# Mutating a minibinder against PncC

The target is the bacterial nicotinamide-nucleotide amidohydrolase PncC.

Target sequence: MPAECPTFGRGASHVNRNSGGEFRYNIMYEDVYKLCGRIHTAFQEGGLSLSVAESCTGGLISNSITDIPGASSFFKAGLVTYSADAKKTILGIQEATIRKWGVVSAETALEMAVCTRNLTKTDFSVATTGNLGPDALEGKDVGLVYIAVSSGGGSFSRKFSFWGNRAENKIAATVSALKLLLEVIDLSA

Starting binder sequence: MTEEEIQKIALKRIGFEKFSEKRKKALLEFIKEELEDWVEIPPNPKSGTMLYILIYRRFLRAQ

Folding the sequences together gives this model.
């Protein structure tokens, strides 16, 4: 396993999962802190604003961003829309989207990001929805997570497959969301 | 605008025509694999161009 341990999921550079579980947990938390520091710098220096809509991550993205002082200068809102009903009533997700594609889908993640960005009037938004486990949901694999980013430059979602336990997958999804956001911000430079 | 037209625009922006044939082939294969995991909904030239540039930056890191 390479020294630069990857997330607990699929991607071009992802490697073995589950190896050194507790040790990888500590490394992933250090990754989250460092990623949030980079996000603080990018948003503050750019004069940009951010909102987040979380389902499967349960508030961990928002919590991680606010762990570093000064978040109020760019971070407007974190919304935890855990149920299908909350996605509709709070974010304004169309019922047809959830009915056709389910809550764990690229279409729902994308709409969560777009709706959140519009609702909060921020330059960027990130959304997460997925099945962290331990049980398989009907029609959806354990570890399947969709993460979306919305900006004035464009909006899109990416599929992730994580192979850890529930707690590991939540952290992996958080890390992946922060990394994806940084990639999108870098395009704005 | 079609997905092919959007891809052509993005590839032109990165200088794709100046790449060696080996590098062109490697990048096109990488794009194909990456697109399996990405969804642009609704499709549009702005989001599509942004996505291809992002994928190219991932390709550079993978080299």
């Amino acid at each position: 396993m390479p020294a630069e341990c990857p997330t607990f999921g699929r991607g071009a550079s992802h490697v073995n999962r589950n190896s050194g579980g507790e040790f990888r947990y500590n490394i992933m938390y250090e990754d989250v802190y460092k990623l949030c520091g980079r996000i603080h710098t990018a948003f503050q220096e750019g004069g940009l604003s951010l909102s987040v809509a979380e389902s499967c991550t349960g508030g961990l993205i928002s919590n991680s961003i606010t762990d570093i002082p000064g978040a109020s200068s760019f971070f407007k809102a974190g919304l935890v829309t855990y149920s299908a009903d909350a996605k509709k009533t709070i974010l304004g997700i169309q019922e047809a989207t959830i009915r056709k594609w389910g809550v764990v889908s690229a279409e729902t993640a994308l709409e969560m990001a777009v709706c959140t960005r519009n609702l909060t009037k921020t330059d960027f938004s990130v959304a997460t929805t997925g099945n962290l486990g331990p049980d398989a949901l009907e029609g959806k694999d354990v570890g399947l997570v969709y993460i979306a980013v919305s900006s004035g430059g464009g909006s899109f979602s990416r599929k992730f497959s994580f192979w850890g336990n529930r707690a590991e997958n939540k952290i992996a999804a958080t890390v992946s969301a922060l990394k994806l956001l940084l990639e999108v911000i870098d395009l704005s430079a | 605008m079609t997905e092919e037209e959007i891809q052509k625009i993005a590839l032109k922006r990165i200088g794709f025509e100046k790449f060696s044939e080996k590098r062109k082939k490697a990048l096109l294969e990488f794009i194909k694999e990456e697109l399996e995991d990405w969804v642009e909904i609704p499709p549009n030239p702005k989001s599509g161009t942004m996505l291809y540039i992002l994928i190219y930056r991932r390709f550079l890191r993978a080299q």

All structures and binding effects described here come from computed models of the complex, not from measurements.

## The binder's third helix and its strand

What does Arg61Lys do to the salt bridge between Arg61, in the binder's third helix, and target Glu183? The modelled interface fares about the same, and the starting design remains the baseline. Lys61 keeps the positive charge but finds no lasting partner, which suggests that this bridge contributes little.

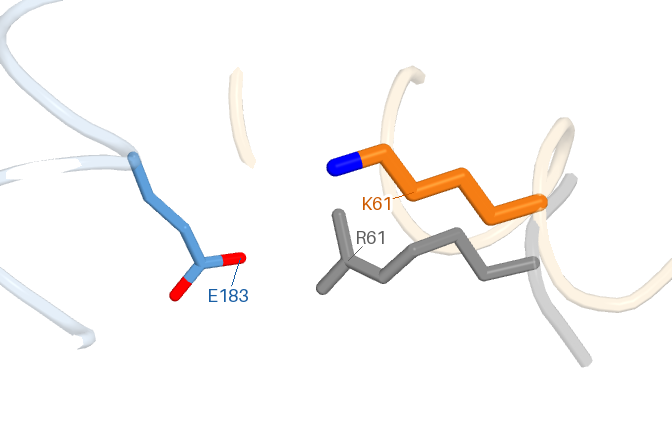
Arg61Lys beside target Glu183, with the old side chain in gray, the new one in orange and the target in blue. In every panel, a dashed line is a polar contact in that particular model; the discussion ignores those that don't recur across predictions.

What happens with Glu40Val, at a position on the binder's strand that has no consistent contact with the target? The calculation favors this mutant, and it becomes the baseline. Val40 only grazes target Ser155 and Phe156, while binder Ile53 loses contact with target Leu187. The gain may owe more to valine's preference for strand conformations than to direct packing.

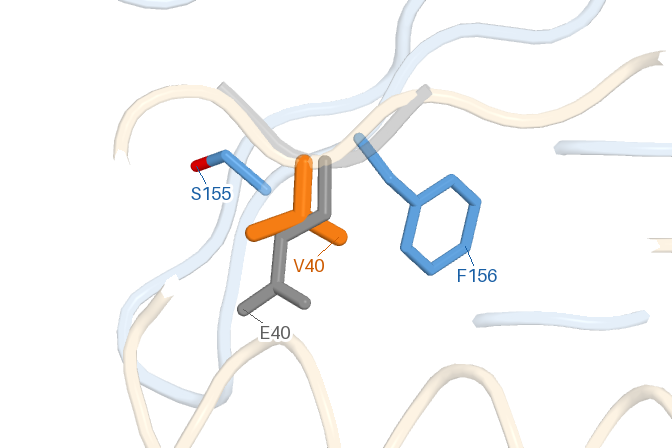
Glu40Val with target Ser155 and Phe156.

Ser47, in the binder's third helix, rests against target Gly154 and hydrogen-bonds to the backbone of Ser155, so what does Ser47Phe do? The modelled interface deteriorates. The ring lies along the target from Gly153 to Phe156, but the hydrogen bond is gone, and binder Met50 loses target Gly153, Gly154 and Phe156. The bulky newcomer probably disturbs its neighbour's packing.

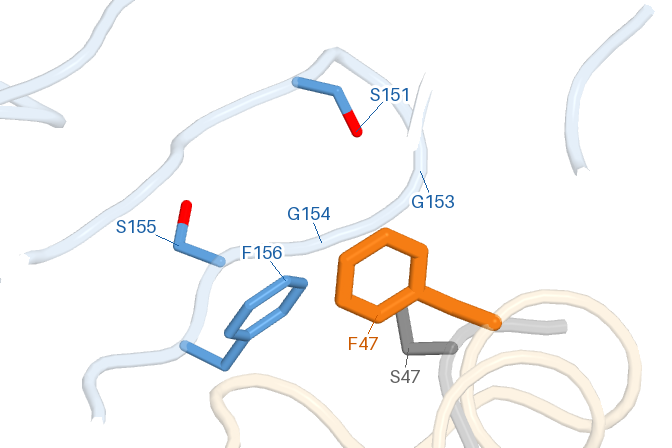
Ser47Phe near target Gly153 to Phe156, with the old binder superimposed on the new pose.

How does Arg58Trp fare, given that Arg58 of the same helix pairs with target Glu183 but also sits near the like charge of target Arg158? It is strongly disfavored. The binder can no longer be placed reliably, so there are no new contacts to interpret. Losing the salt bridge and putting a large ring among charged groups likely outweighs any relief from repulsion.

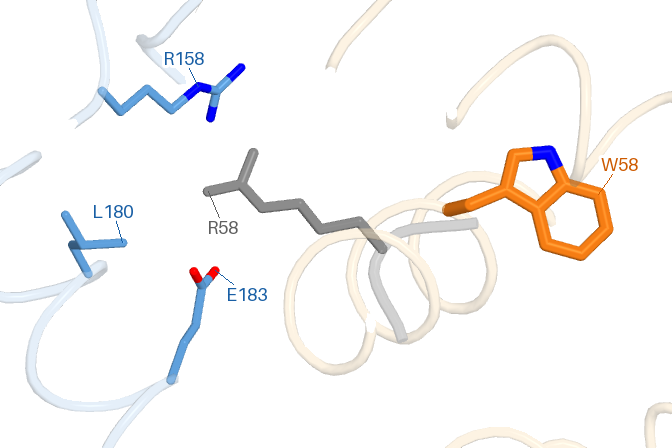
Arg58Trp with target Arg158, Leu180 and Glu183.

## The strand pairing and its flanks

Binder Val39 touches target Ala106 and forms a backbone hydrogen bond with Ser157, so what follows from Val39Gly? The calculation shows no clear preference, and valine stays in the baseline. Gly39 has no persistent contact and binder Ile41 loses target Leu110, while binder Arg58 gains packing against target Glu183. These shifts may offset one another, or the valine side chain may simply add little.

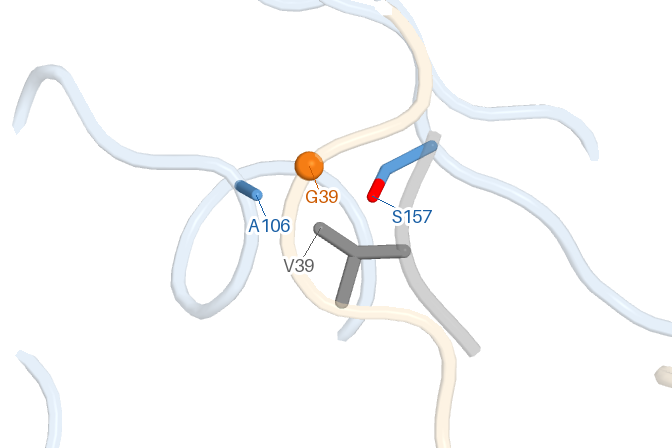
Val39Gly with target Ala106 and Ser157.

What does Glu34Lys do in the binder's second helix, where Glu34 forms a salt bridge with target Arg158? The modelled interface deteriorates sharply, and no dependable arrangement of the complex emerges. The likely cause is repulsion, since a positive side chain replaces a negative one beside the target's arginine.

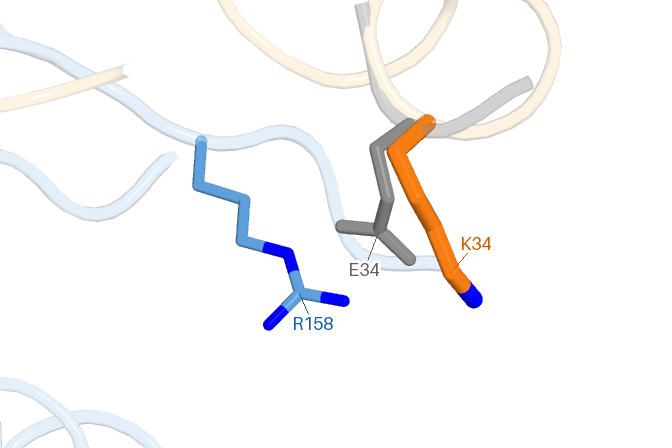
Glu34Lys with target Arg158.

In the third helix, binder Met50 lies against target Gly153, Gly154, Phe156, Val184 and Leu187, so what comes of Met50Leu? The result is essentially level with the baseline, which keeps methionine. Leu50 still reaches Gly154, Phe156 and Leu187, and a hydrophobic side chain covering this part of the patch appears sufficient.

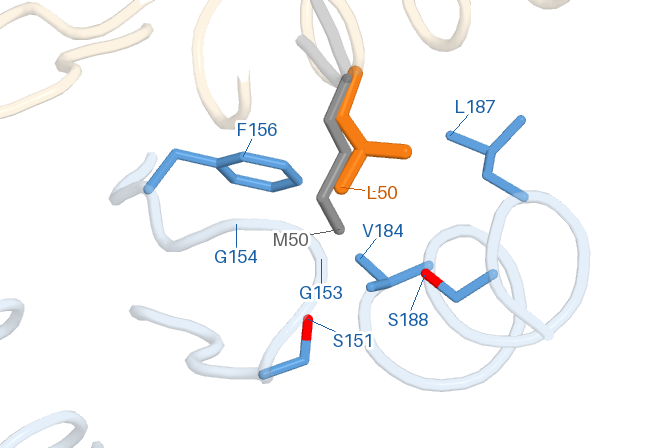
Met50Leu with target residues including Gly154, Phe156, Val184 and Leu187.

What is the effect of Trp38Ile, where the tryptophan on the binder's strand meets target Phe156, Arg158 and Leu180? This mutant is disfavored by the calculation. Ile38 retains only Arg158, and binder Met50 loses target Gly153 and Leu187. A short, branched side chain probably cannot span the surface that a broad aromatic ring covers.

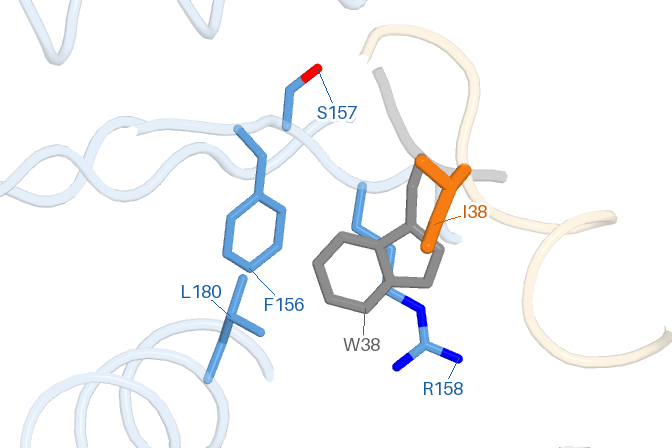
Trp38Ile with target Phe156, Ser157, Arg158 and Leu180.

And Val39Gln, at the binder valine that touches target Ala106 and pairs its backbone with Ser157? The modelled interface improves, and Gln39 joins Val40 in the baseline. Glutamine keeps the same contacts, so they do not explain the gain, although its longer, polar side chain may suit a partly exposed site.

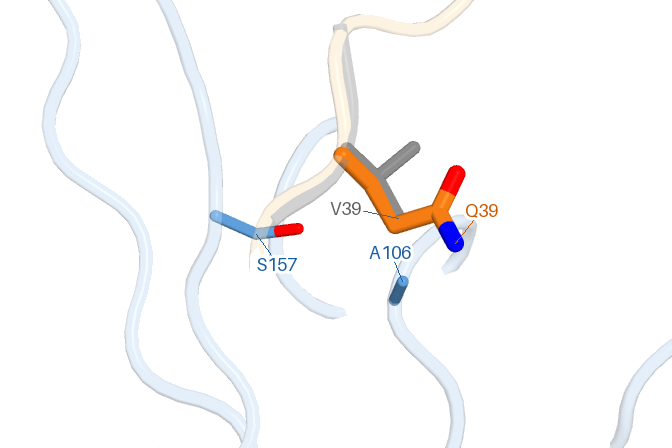
Val39Gln with target Ala106 and Ser157.

## The packing face of the third helix

How does Ser47Phe behave on this new baseline, where binder Ser47 still meets target Gly154 and bonds to the Ser155 backbone? The calculation disfavors it heavily. Phe47 contacts target Gly153, Gly154 and Phe156. Binder Lys46 loses target Gly152 and Gly153, and binder Ile41 trades its contact with target Glu107 for a backbone hydrogen bond to Ser155. Binder Met50 and Arg58 pick up target Ser188 and Arg158, respectively. On both baselines the ring seems too large to fit without rearranging its surroundings.

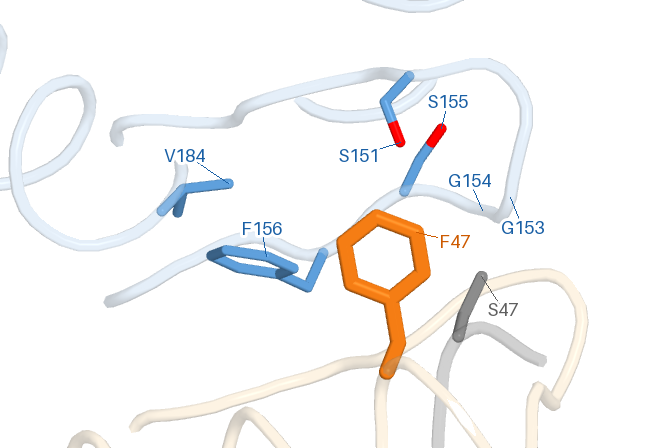
Ser47Phe with target residues including Gly153, Gly154, Ser155 and Phe156.

What does Leu54Ile change, with binder Leu54 seated against target Phe156 and Leu187? The modelled interface is about as good as before, and leucine is retained. Ile54 keeps both partners, although binder Leu51 slips off Phe156. The site apparently accepts either hydrophobic shape.

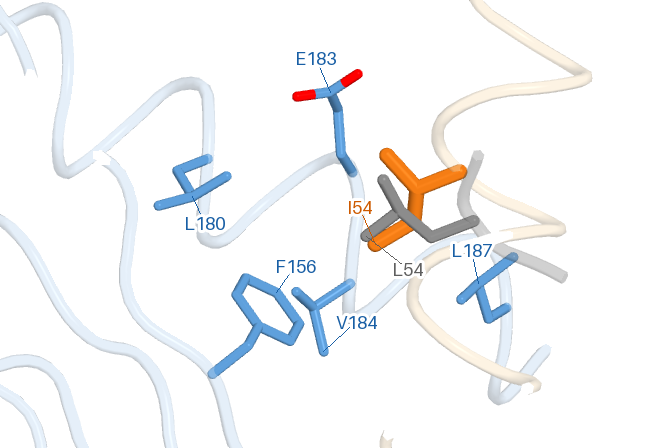
Leu54Ile with target Phe156, Leu180, Glu183, Val184 and Leu187.

Binder Leu51 also leans on target Phe156, so how does Leu51Glu turn out? The deterioration is large, and the prediction gives no trustworthy placement for the binder. A carboxylate is probably costly to bury next to this nonpolar ring.

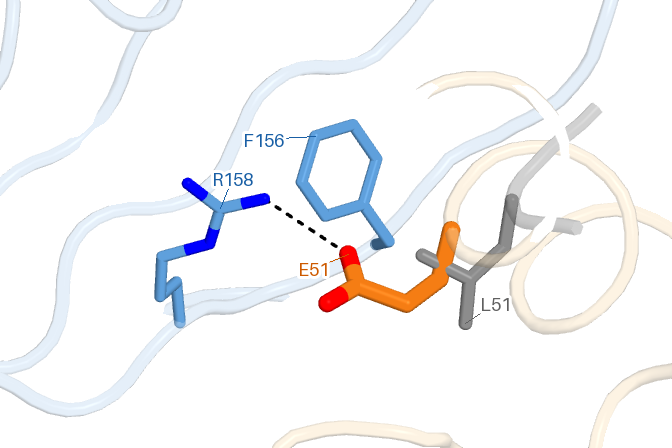
Leu51Glu with target Phe156 and Arg158.

What about Leu51Tyr, which puts an aromatic side chain at that same contact with target Phe156? It too is strongly disfavored. Tyr51 makes no stable contact with the target, binder Trp38 loses target Leu180, and binder Ile41 loses target Glu107. Binder Gln39 gives up its backbone bond to target Ser157 and gains contacts with Tyr146 and Lys159. Together, the mutants at position 51 suggest a need for a nonpolar side chain of moderate size.

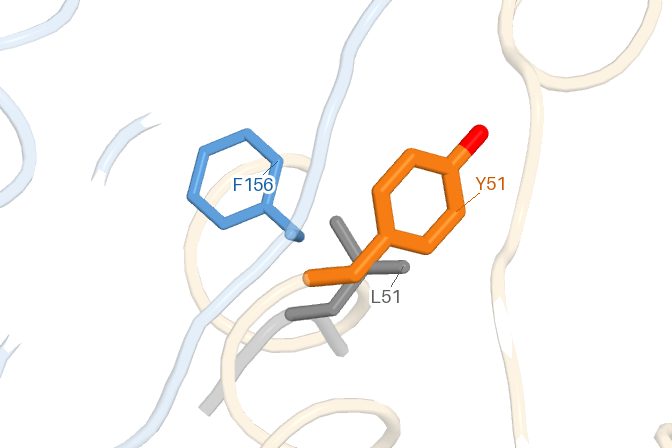
Leu51Tyr with target Phe156.

## The strand and the adjoining loop

What happens with Trp38Tyr, which changes the binder ring lying against target Phe156, Arg158 and Leu180? The calculation finds little difference, so tryptophan stays. Tyr38 holds Phe156 and Arg158 but not Leu180, and the salt bridge from binder Glu34 to Arg158 disappears. Set beside the isoleucine mutant, this suggests that an aromatic ring reaching Phe156 matters more than the Leu180 contact.

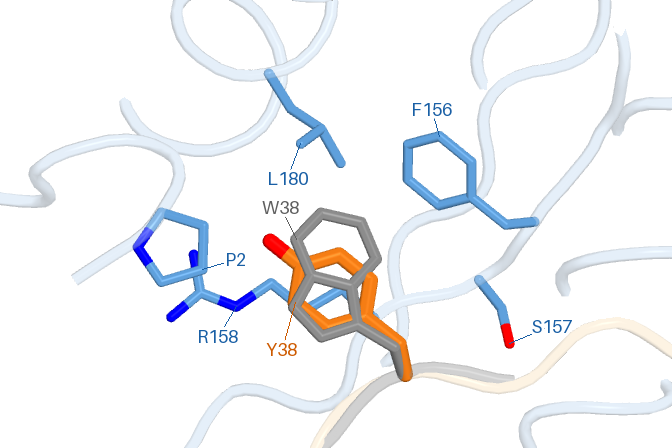
Trp38Tyr with target residues including Phe156, Arg158 and Leu180.

What does Asn44Thr do in the binder loop between the strand and the third helix, where Asn44 has no regular target partner? The modelled interface improves greatly, and the mutation enters the baseline. Thr44 has no regular partner either, but binder Val40 now rests on target Phe156, binder Ile41 forms a backbone hydrogen bond with target Ser155, and binder Arg58 lies against target Arg158. Ile41 loses target Glu107, and binder Lys46 releases target Gly152 and Gly153. The effect is presumably indirect, perhaps a change in loop shape that seats the strand better. Several of these shifts also accompany Ser47Phe, so they cannot be the whole explanation.

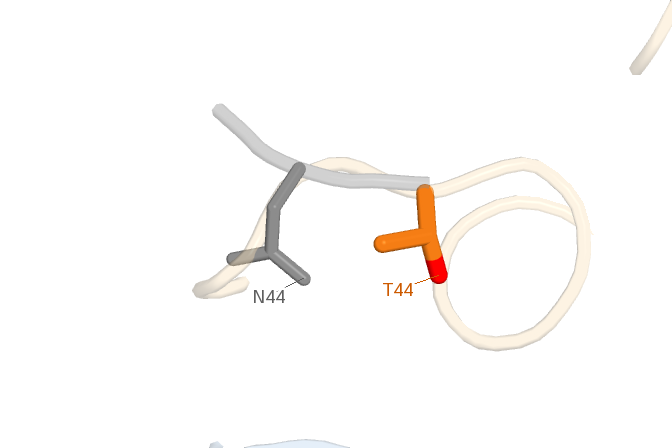
Asn44Thr, with no target residue near enough to be drawn.

## The interface as a whole

The best design carries Val39Gln + Glu40Val + Asn44Thr. The calculation favors it over the start by a wide margin, and its interface is predicted with confidence.

Final binder sequence: MTEEEIQKIALKRIGFEKFSEKRKKALLEFIKEELEDWQVIPPTPKSGTMLYILIYRRFLRAQ

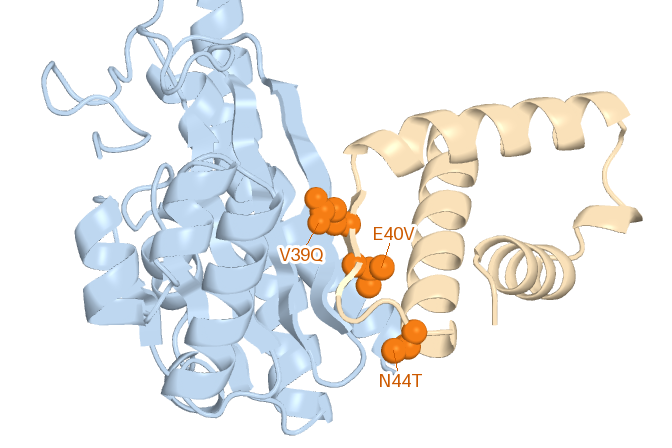
The final complex, with the target in pale blue, the binder in pale orange and the mutated side chains as orange spheres.

What does PncC want from a binder? The predictions favor a strand running alongside the target's own, with the backbones of binder Asp37, Gln39 and Ile41 bonded to target Lys159, Ser157 and Ser155. On the binder they prefer an aromatic ring at 38, valine at 40, threonine in the loop at 44, and glutamine at 39, which in the final model also hydrogen-bonds to target Glu107.

They also favor aliphatic side chains at binder positions 50, 51 and 54, over the hydrophobic patch around target Phe156 and Leu187. Complementary charges border this patch: binder Glu34 and Asp37 face target Arg158, and binder Arg58 faces target Glu183. Conservative swaps are tolerated at binder positions 38, 50, 54 and 61. The changes to avoid, according to the models, are a positive charge at 34, loss of the ring at 38, a bulky ring at 47, 51 or 58, and an acidic side chain at 51.